Side-chain swaps in a minibinder against a DUF4142 protein

The starting design is a 67-residue minibinder that lays two helices against a DUF4142 domain-containing protein from Noviherbaspirillum. All structures here are computer models, and every effect on binding is a prediction from evaluating them, not a measurement.

Target sequence: MNQLAIANMAEIEAGKIALNKSKDEQVRSFAQKMVDDHTAAQSQLKDLAQAKGATLPDNLDAKHKAEIKKLSALSGDKFDKAYLTKGGVADHRQAHALLGRIEKQAKDSDLKTLASNMMPKINEHSDMAKQAMSHNPAATTGASGTKGTSASGASKSWSGKKSGESQTGSESGK

Starting binder: SIKAKIAMLDRLTMRLLRMQMRVDRQLEATSSKRRIKRLEKRLARLENQFEIAYGEYLDANIEEDNQ

Predicted complex (target, then binder):
């Protein structure tokens, strides 16, 4: 639970910084999704922790804070690249691995269910990050028009497992 | 050089993506736990290389921006 809470808080904080600093619309769209989805996931995780009598960290550790501070010192294309490569790709790979371990090894069925519900979101986030990186002109400078073009938004290569059956949506009560 | 650090970060980022997709395909194919575990070990090593390259990218760009 603690690692997942830290991952959510790190993504939320980085996303808020990106919304303030990035001028690339795809990066900003990705950042908004990160803030929204990870805030919702953190709220669900907090509710589960309270129901189980567990305590979650309220703040990032010093290492994450130092990394976020360094990220926030960047600007322009340098910031966008750092944010997408770390927050978009690397952090979501770690989240994917953590959720997979929880699904297989956790004894608490509610925690396993939470991980299963988050996994499609994590996969979607990784696809969005890849698309945003491919569209970023700084990432594709030079002869980019023929090789560095974004994969046409379908990006089926990410998982191929998304069937859209993960849940049936926005019931009332939100 | 900053160009070299940018290229390394880009390379490692794309390798992380490809390796995770391979793990996902092996999980969908119900491949053996040993094969999946080997891929996860390679991902862990690749992640460590990424973290080093990311730190170097941040530090190099902060120094450049301070000029």
């Amino acid at each position: 639970m603690n690692q997942l809470a830290i991952a959510n808080m790190a993504e939320i904080e980085a996303g808020k910084i990106a919304l303030n600093k990035s001028k690339d619309e795809q990066v900003r769209s990705f950042a908004q999704k990160m803030v929204d989805d990870h805030t919702a996931a953190q709220s669900q995780l907090k509710d589960l922790a309270q129901a189980k009598g567990a305590t979650l960290p309220d703040n990032l550790d010093a290492k994450h804070k130092a990394e976020i501070k360094k990220l926030s010192a960047l600007s322009g294309d340098k910031f966008d690249k750092a944010y997408l490569t770390k927050g978009g790709v690397a952090d979501h790979r770690q989240a994917h691995a953590l959720l997979g371990r929880i699904e297989k090894q956790a004894k608490d069925s509610d925690l396993k269910t939470l991980a299963s519900n988050m996994m499609p979101k994590i996969n979607e986030h990784s696809d969005m990050a890849k698309q945003a990186m491919s569209h970023n002109p700084a990432a594709t400078t030079g002869a980019s028009g023929t090789k560095g073009t974004s994969a046409s938004g379908a990006s089926k290569s990410w998982s191929g497992k998304k069937s859209g059956e993960s849940q049936t949506g926005s019931e009332s009560g939100k | 050089s900053i160009k070299a650090k940018i290229a390394m970060l880009d390379r490692l980022t794309m390798r992380l993506l490809r390796m995770q997709m391979r793990v996902d395909r092996q999980l969908e194919a119900t491949s053996s736990k040993r094969r999946i575990k080997r891929l996860e070990k390679r991902l862990a090593r690749l992640e460590n290389q990424f973290e080093i390259a990311y730190g170097e990218y941040l530090d190099a760009n902060i120094e450049e921006d301070n000029q």

On binder helix 1, T13, L16 and L17 cover a patch around target T85, V89 and A90, while D10 pairs with target K81, and Q20 and D24 hydrogen-bond to target H96. On helix 2, F50, Y54 and Y57 lie along the target from A82 to A90, and acidic side chains meet target K70, K78, K86 and R93. Each step is compared with the parent, meaning the best design so far.

Step 1. D24Y, on binder helix 1, ranks far better. The aspartate's hydrogen bond to target H96 gives way to a tyrosine resting against target R93 and A97, where the ring may benefit from covering the arginine's long side chain and the alanine's methyl group. The binder also shifts: its L17 reaches target A90 and its M21 reaches target R93, while its I6 and L9 leave target K81. The gain may therefore reflect the whole repositioning. This design becomes the parent.

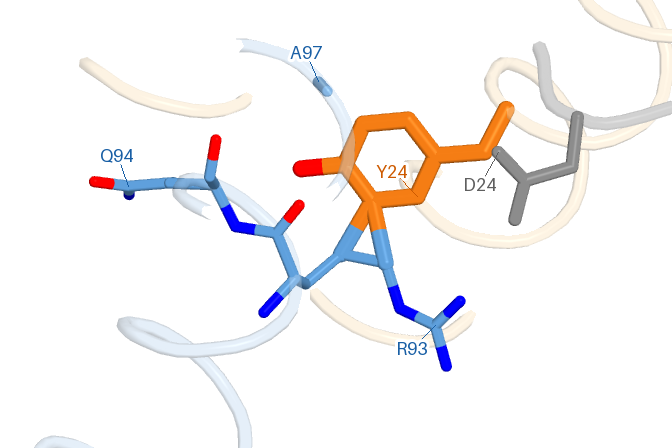
D24Y beside target R93, Q94 and A97, with the old binder laid onto the new pose; in close-ups the old side chain is gray, the new one orange and target residues blue. Only one of the repeated predictions is pictured each time, with dashes for its possible hydrogen bonds; some don't hold up in repeat predictions, and the text doesn't count them.

Step 2. L17F, also on helix 1, comes out behind in the prediction. Leucine sits against target V89 and A90, whereas phenylalanine keeps V89 but trades A90 for T85 and M133. The binder moves, and its Y24 loses target A97 while its Y54 loses a hydrogen bond to the backbone of target A82. The ring is plausibly too bulky for the leucine's place, so L17 stays.

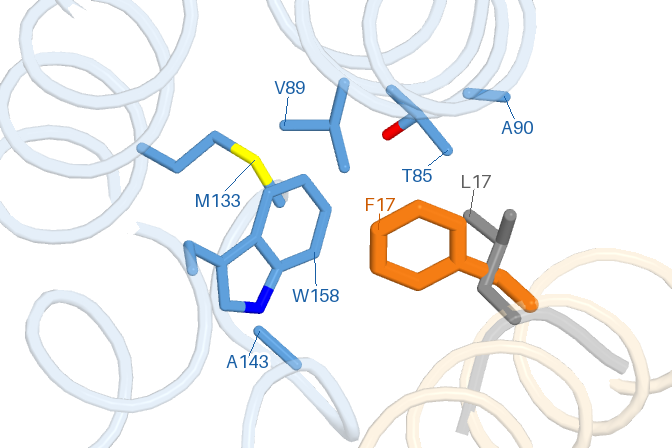
L17F with target T85, V89, A90 and M133, the old binder laid onto the new pose.

Step 3. Together, D10T, M21F and Y24D rank worse. On helix 1, T10 only grazes target K81, which the aspartate held in a salt bridge. F21 lacks the methionine's contact with target R93, and D24 returns to target H96 as the pose shifts. Any of these changes could contribute, and none is kept.

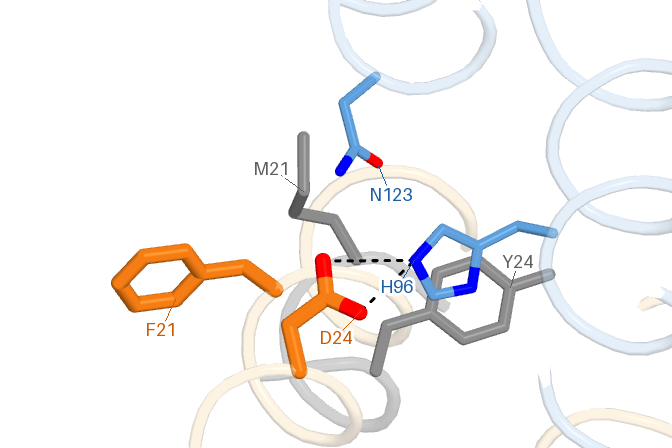
Y24D and M21F with target H96 and N123, the old binder laid onto the new pose.

Step 4. E64D, near the end of helix 2, leaves the ranking about the same. Both acids form a salt bridge with target K78, suggesting that the flexible lysine accommodates either length. The parent keeps E64.

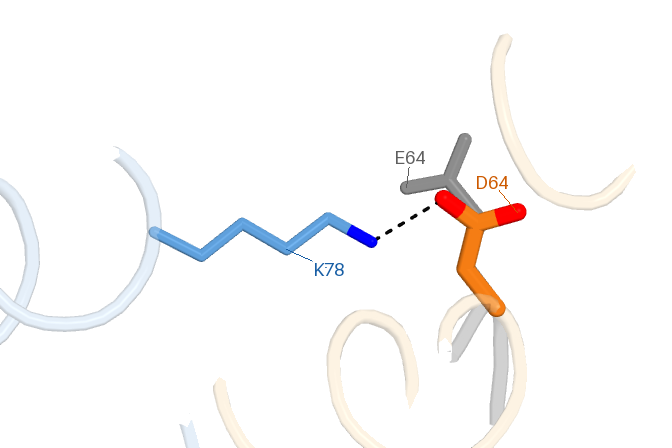
E64D next to target K78.

Step 5. The combination of M14F, G55D and D65A comes out ahead in the prediction. On helix 1, F14 takes over the methionine's contacts with target T85 and M133, offering a more rigid nonpolar surface. On helix 2, D55 forms a salt bridge with target K70, which glycine only brushed. A65 gives up a salt bridge with target K78, although binder N61 now hydrogen-bonds to that lysine. The backbone at binder L17 and T30 also gains hydrogen bonds to target R93 and K104, respectively. No swap can be credited individually, and all three pass into the new parent.

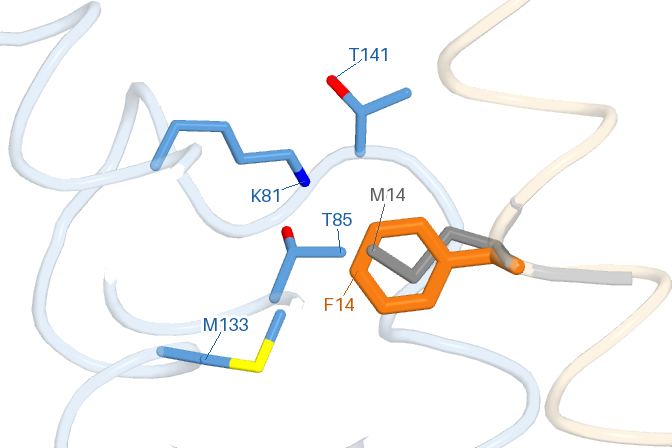
M14F among target K81, T85, M133 and T141, the old binder laid onto the new pose.

Step 6. Y24D on its own ranks far worse. The tyrosine lay against target A97, while the aspartate makes only a glancing contact with target H96. As the binder shifts, its F14 loses target M133 and its L17 loses both A90 and R93 of the target. In this parent, the ring appears to support a pose that aspartate does not hold. Y24 is retained.

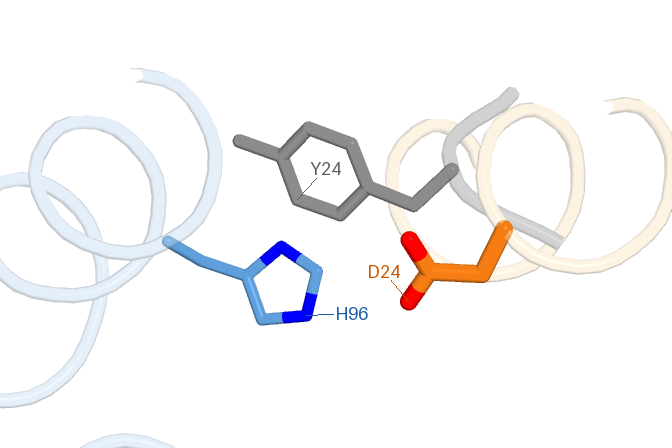
Y24D near target H96, the old binder laid onto the new pose.

Step 7. With M21F alone, the ranking is essentially unchanged. Phenylalanine lies against target R93 as methionine does, so either seems able to cover the arginine's hydrocarbon stem in this setting. Elsewhere, binder F50 loses target T85, and binder E51 is no longer close to the like-charged target D91. M21 stays.

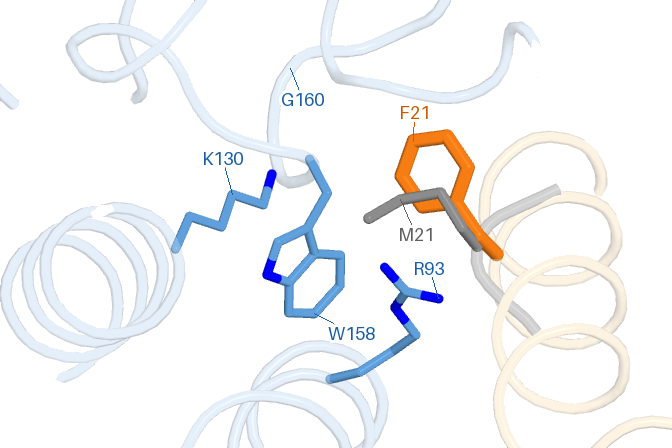
M21F with target R93, K130, W158 and G160.

Step 8. K41R, on helix 2, draws level with the parent. The swap preserves the positive charge at a position where neither residue makes lasting contact with the target. Binder F14 picks up target G142 and A143 without a clear benefit, and the swap is dropped.

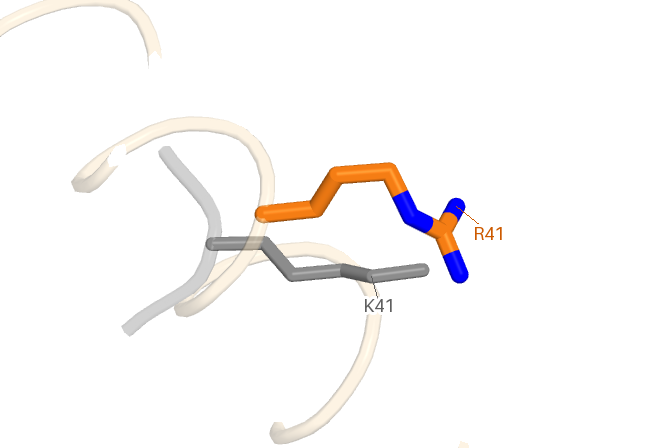
K41R, with no target residue near enough to draw.

Step 9. Pairing M21F with Y24D puts the design far behind in the prediction. F21 now lacks the contact with target R93, and D24 exchanges the tyrosine's hold on target A97 for a faint touch on H96. The pose shifts, with the same losses at binder F14 and L17 as in step 6, despite a new salt bridge from binder E47 to target R93. Steps 6 and 7 point to Y24D as the main cause. The parent is unchanged.

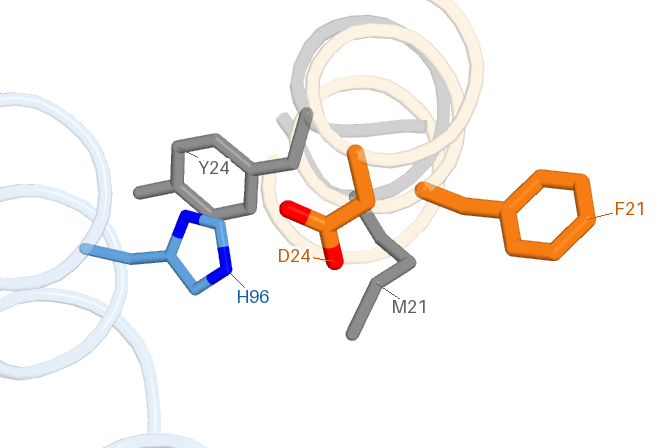
Y24D and M21F with target H96, the old binder laid onto the new pose.

Step 10. R34D, on helix 2, ranks about the same. Neither residue engages the target consistently, which probably explains why reversing the charge matters so little. The backbone hydrogen bond from binder T30 to target K104 disappears at no evident cost. R34 remains.

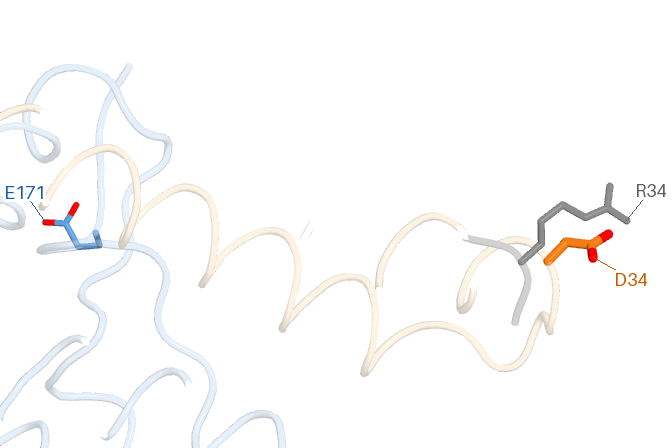
R34D with target E171.

Step 11. E28I with I36R ranks far worse. In the parent, E28 on helix 1 only skims target H96, and I36 on helix 2 skims target K104 and Q105. The variant has no reliably predicted placement, so its new contacts cannot be read. An arginine near target K104 could be repelled, or the swaps could disturb the binder's own fold, but such marginal contacts do not explain the size of the drop. Both swaps are discarded.

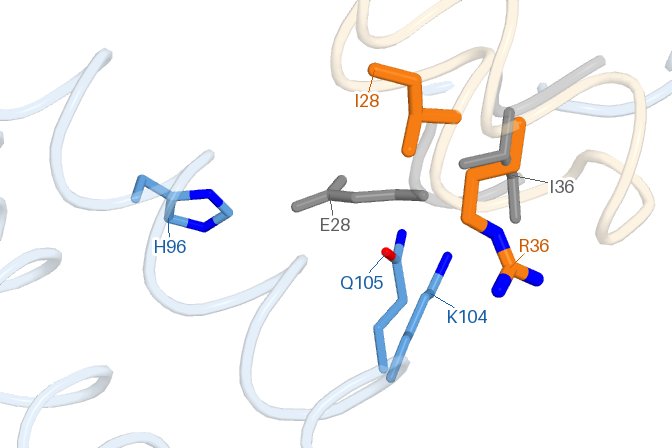
E28I and I36R with target H96, K104 and Q105, the variant laid onto the earlier design's pose.

Step 12. R35Y makes no appreciable difference to the ranking. This helix 2 position has no stable target partner as either arginine or tyrosine, so the ring presumably finds nothing to cover. The parent keeps R35.

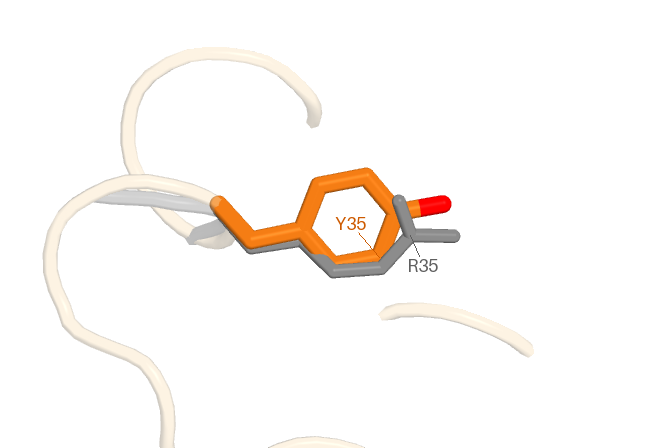
R35Y, with the old binder laid onto the new pose and no target residue near enough to draw.

Step 13. D10S and Y54Q together come out far behind in the prediction. In the parent, D10 forms a salt bridge with target K81, while Y54 nestles among target E67, A82, T85 and K86 and hydrogen-bonds to the A82 backbone. Serine removes the charge on helix 1, and glutamine removes the broad aromatic surface on helix 2. The variant's position on the target is uncertain, and either loss could be responsible. Neither swap is kept.

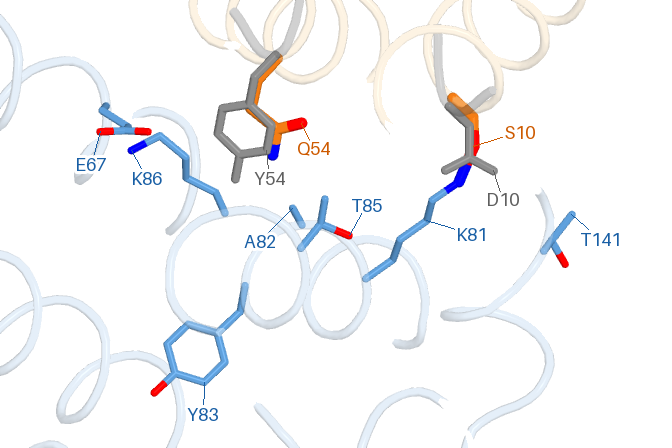
Y54Q and D10S with target E67, K81, A82, T85 and K86.

Step 14. R22A with Y24D ranks better. D24 gives up the tyrosine's contact with target A97 and this time forms a salt bridge with target R93, which also gains a hydrogen bond from binder Q20 and a salt bridge from binder E47. Binder backbone hydrogen bonds to target R93 and K104 are lost. The only sequence difference from the step 6 variant is R22A, so that helix 1 swap changes how the aspartate fares. Contacts do not show why, since neither R22 nor A22 holds on to the target. Removing a nearby positive charge may free D24 to pair with target R93. Both swaps enter the parent.

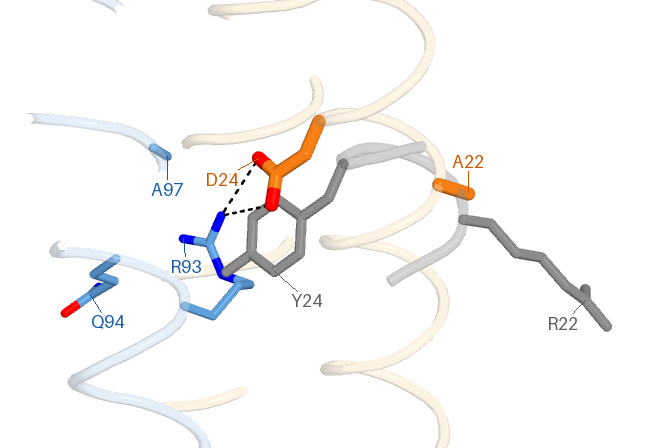
Y24D and R22A with target R93, Q94 and A97.

Step 15. The set R11Q, Q20N and E64K ranks far worse. In the parent, R11 has no regular target contact, Q20 lies along target R93 and hydrogen-bonds to it, and E64 pairs with target K78. The shorter asparagine may fail to reach the arginine, and K64 would bring a like charge toward the target lysine. These remain inferences, because the swaps come together and the variant cannot be placed with confidence. The parent stands.

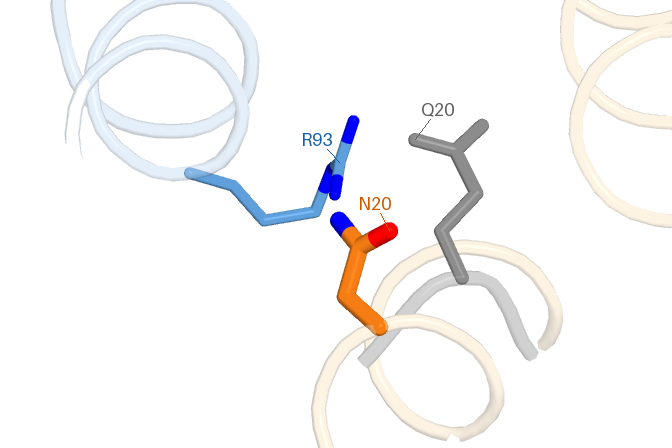
Q20N beside target R93, the variant laid onto the earlier design's pose.

The best design overall is that of step 14, which ranks far better than the start and has a confidently predicted interface. It carries M14F, R22A, G55D and D65A, with position 24 back at its original aspartate.

Final binder: SIKAKIAMLDRLTFRLLRMQMAVDRQLEATSSKRRIKRLEKRLARLENQFEIAYDEYLDANIEEANQ

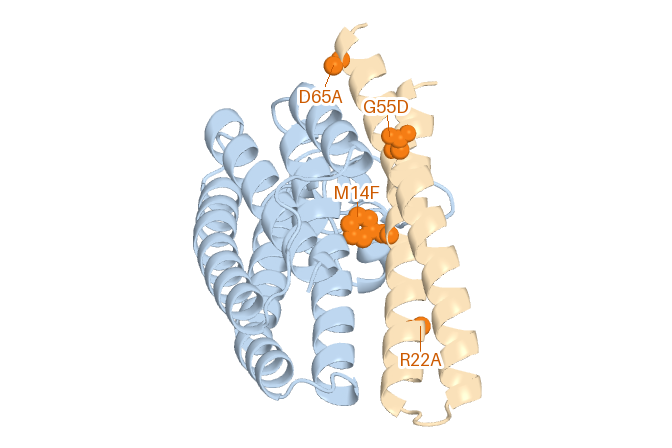
The final complex, with the target pale blue, the binder pale orange and side chains that differ from the start as orange spheres.

Against this target, the predictions favor a nonpolar center bordered by acids. Binder F14 covers target T85, V89, M133 and A143, and leucine is preferred to phenylalanine at binder position 17, against target V89 and A90. The rings of binder F50, Y54 and Y57 line the target from A82 to A90, with binder L58 and I62 against target K70. Around them, binder D10 meets target K81, E51 meets K86, D55 and D59 meet K70, and either acid at binder position 64 meets K78. Several of these roles rest on modelled contacts or grouped swaps alone.

At target R93, the favored arrangement is binder Q20, M21, D24 and E47, with alanine at binder position 22. While the binder has R22, tyrosine is strongly preferred at position 24. The predictions argue against extra bulk at binder position 17, against D24 alongside R22 and against the E28I and I36R pair. Less directly, they discourage removing the D10 charge or Y54 ring, shortening Q20 or making position 64 basic. The swaps tried at binder positions 34, 35 and 41, which lack stable target contacts, offer no predicted gain.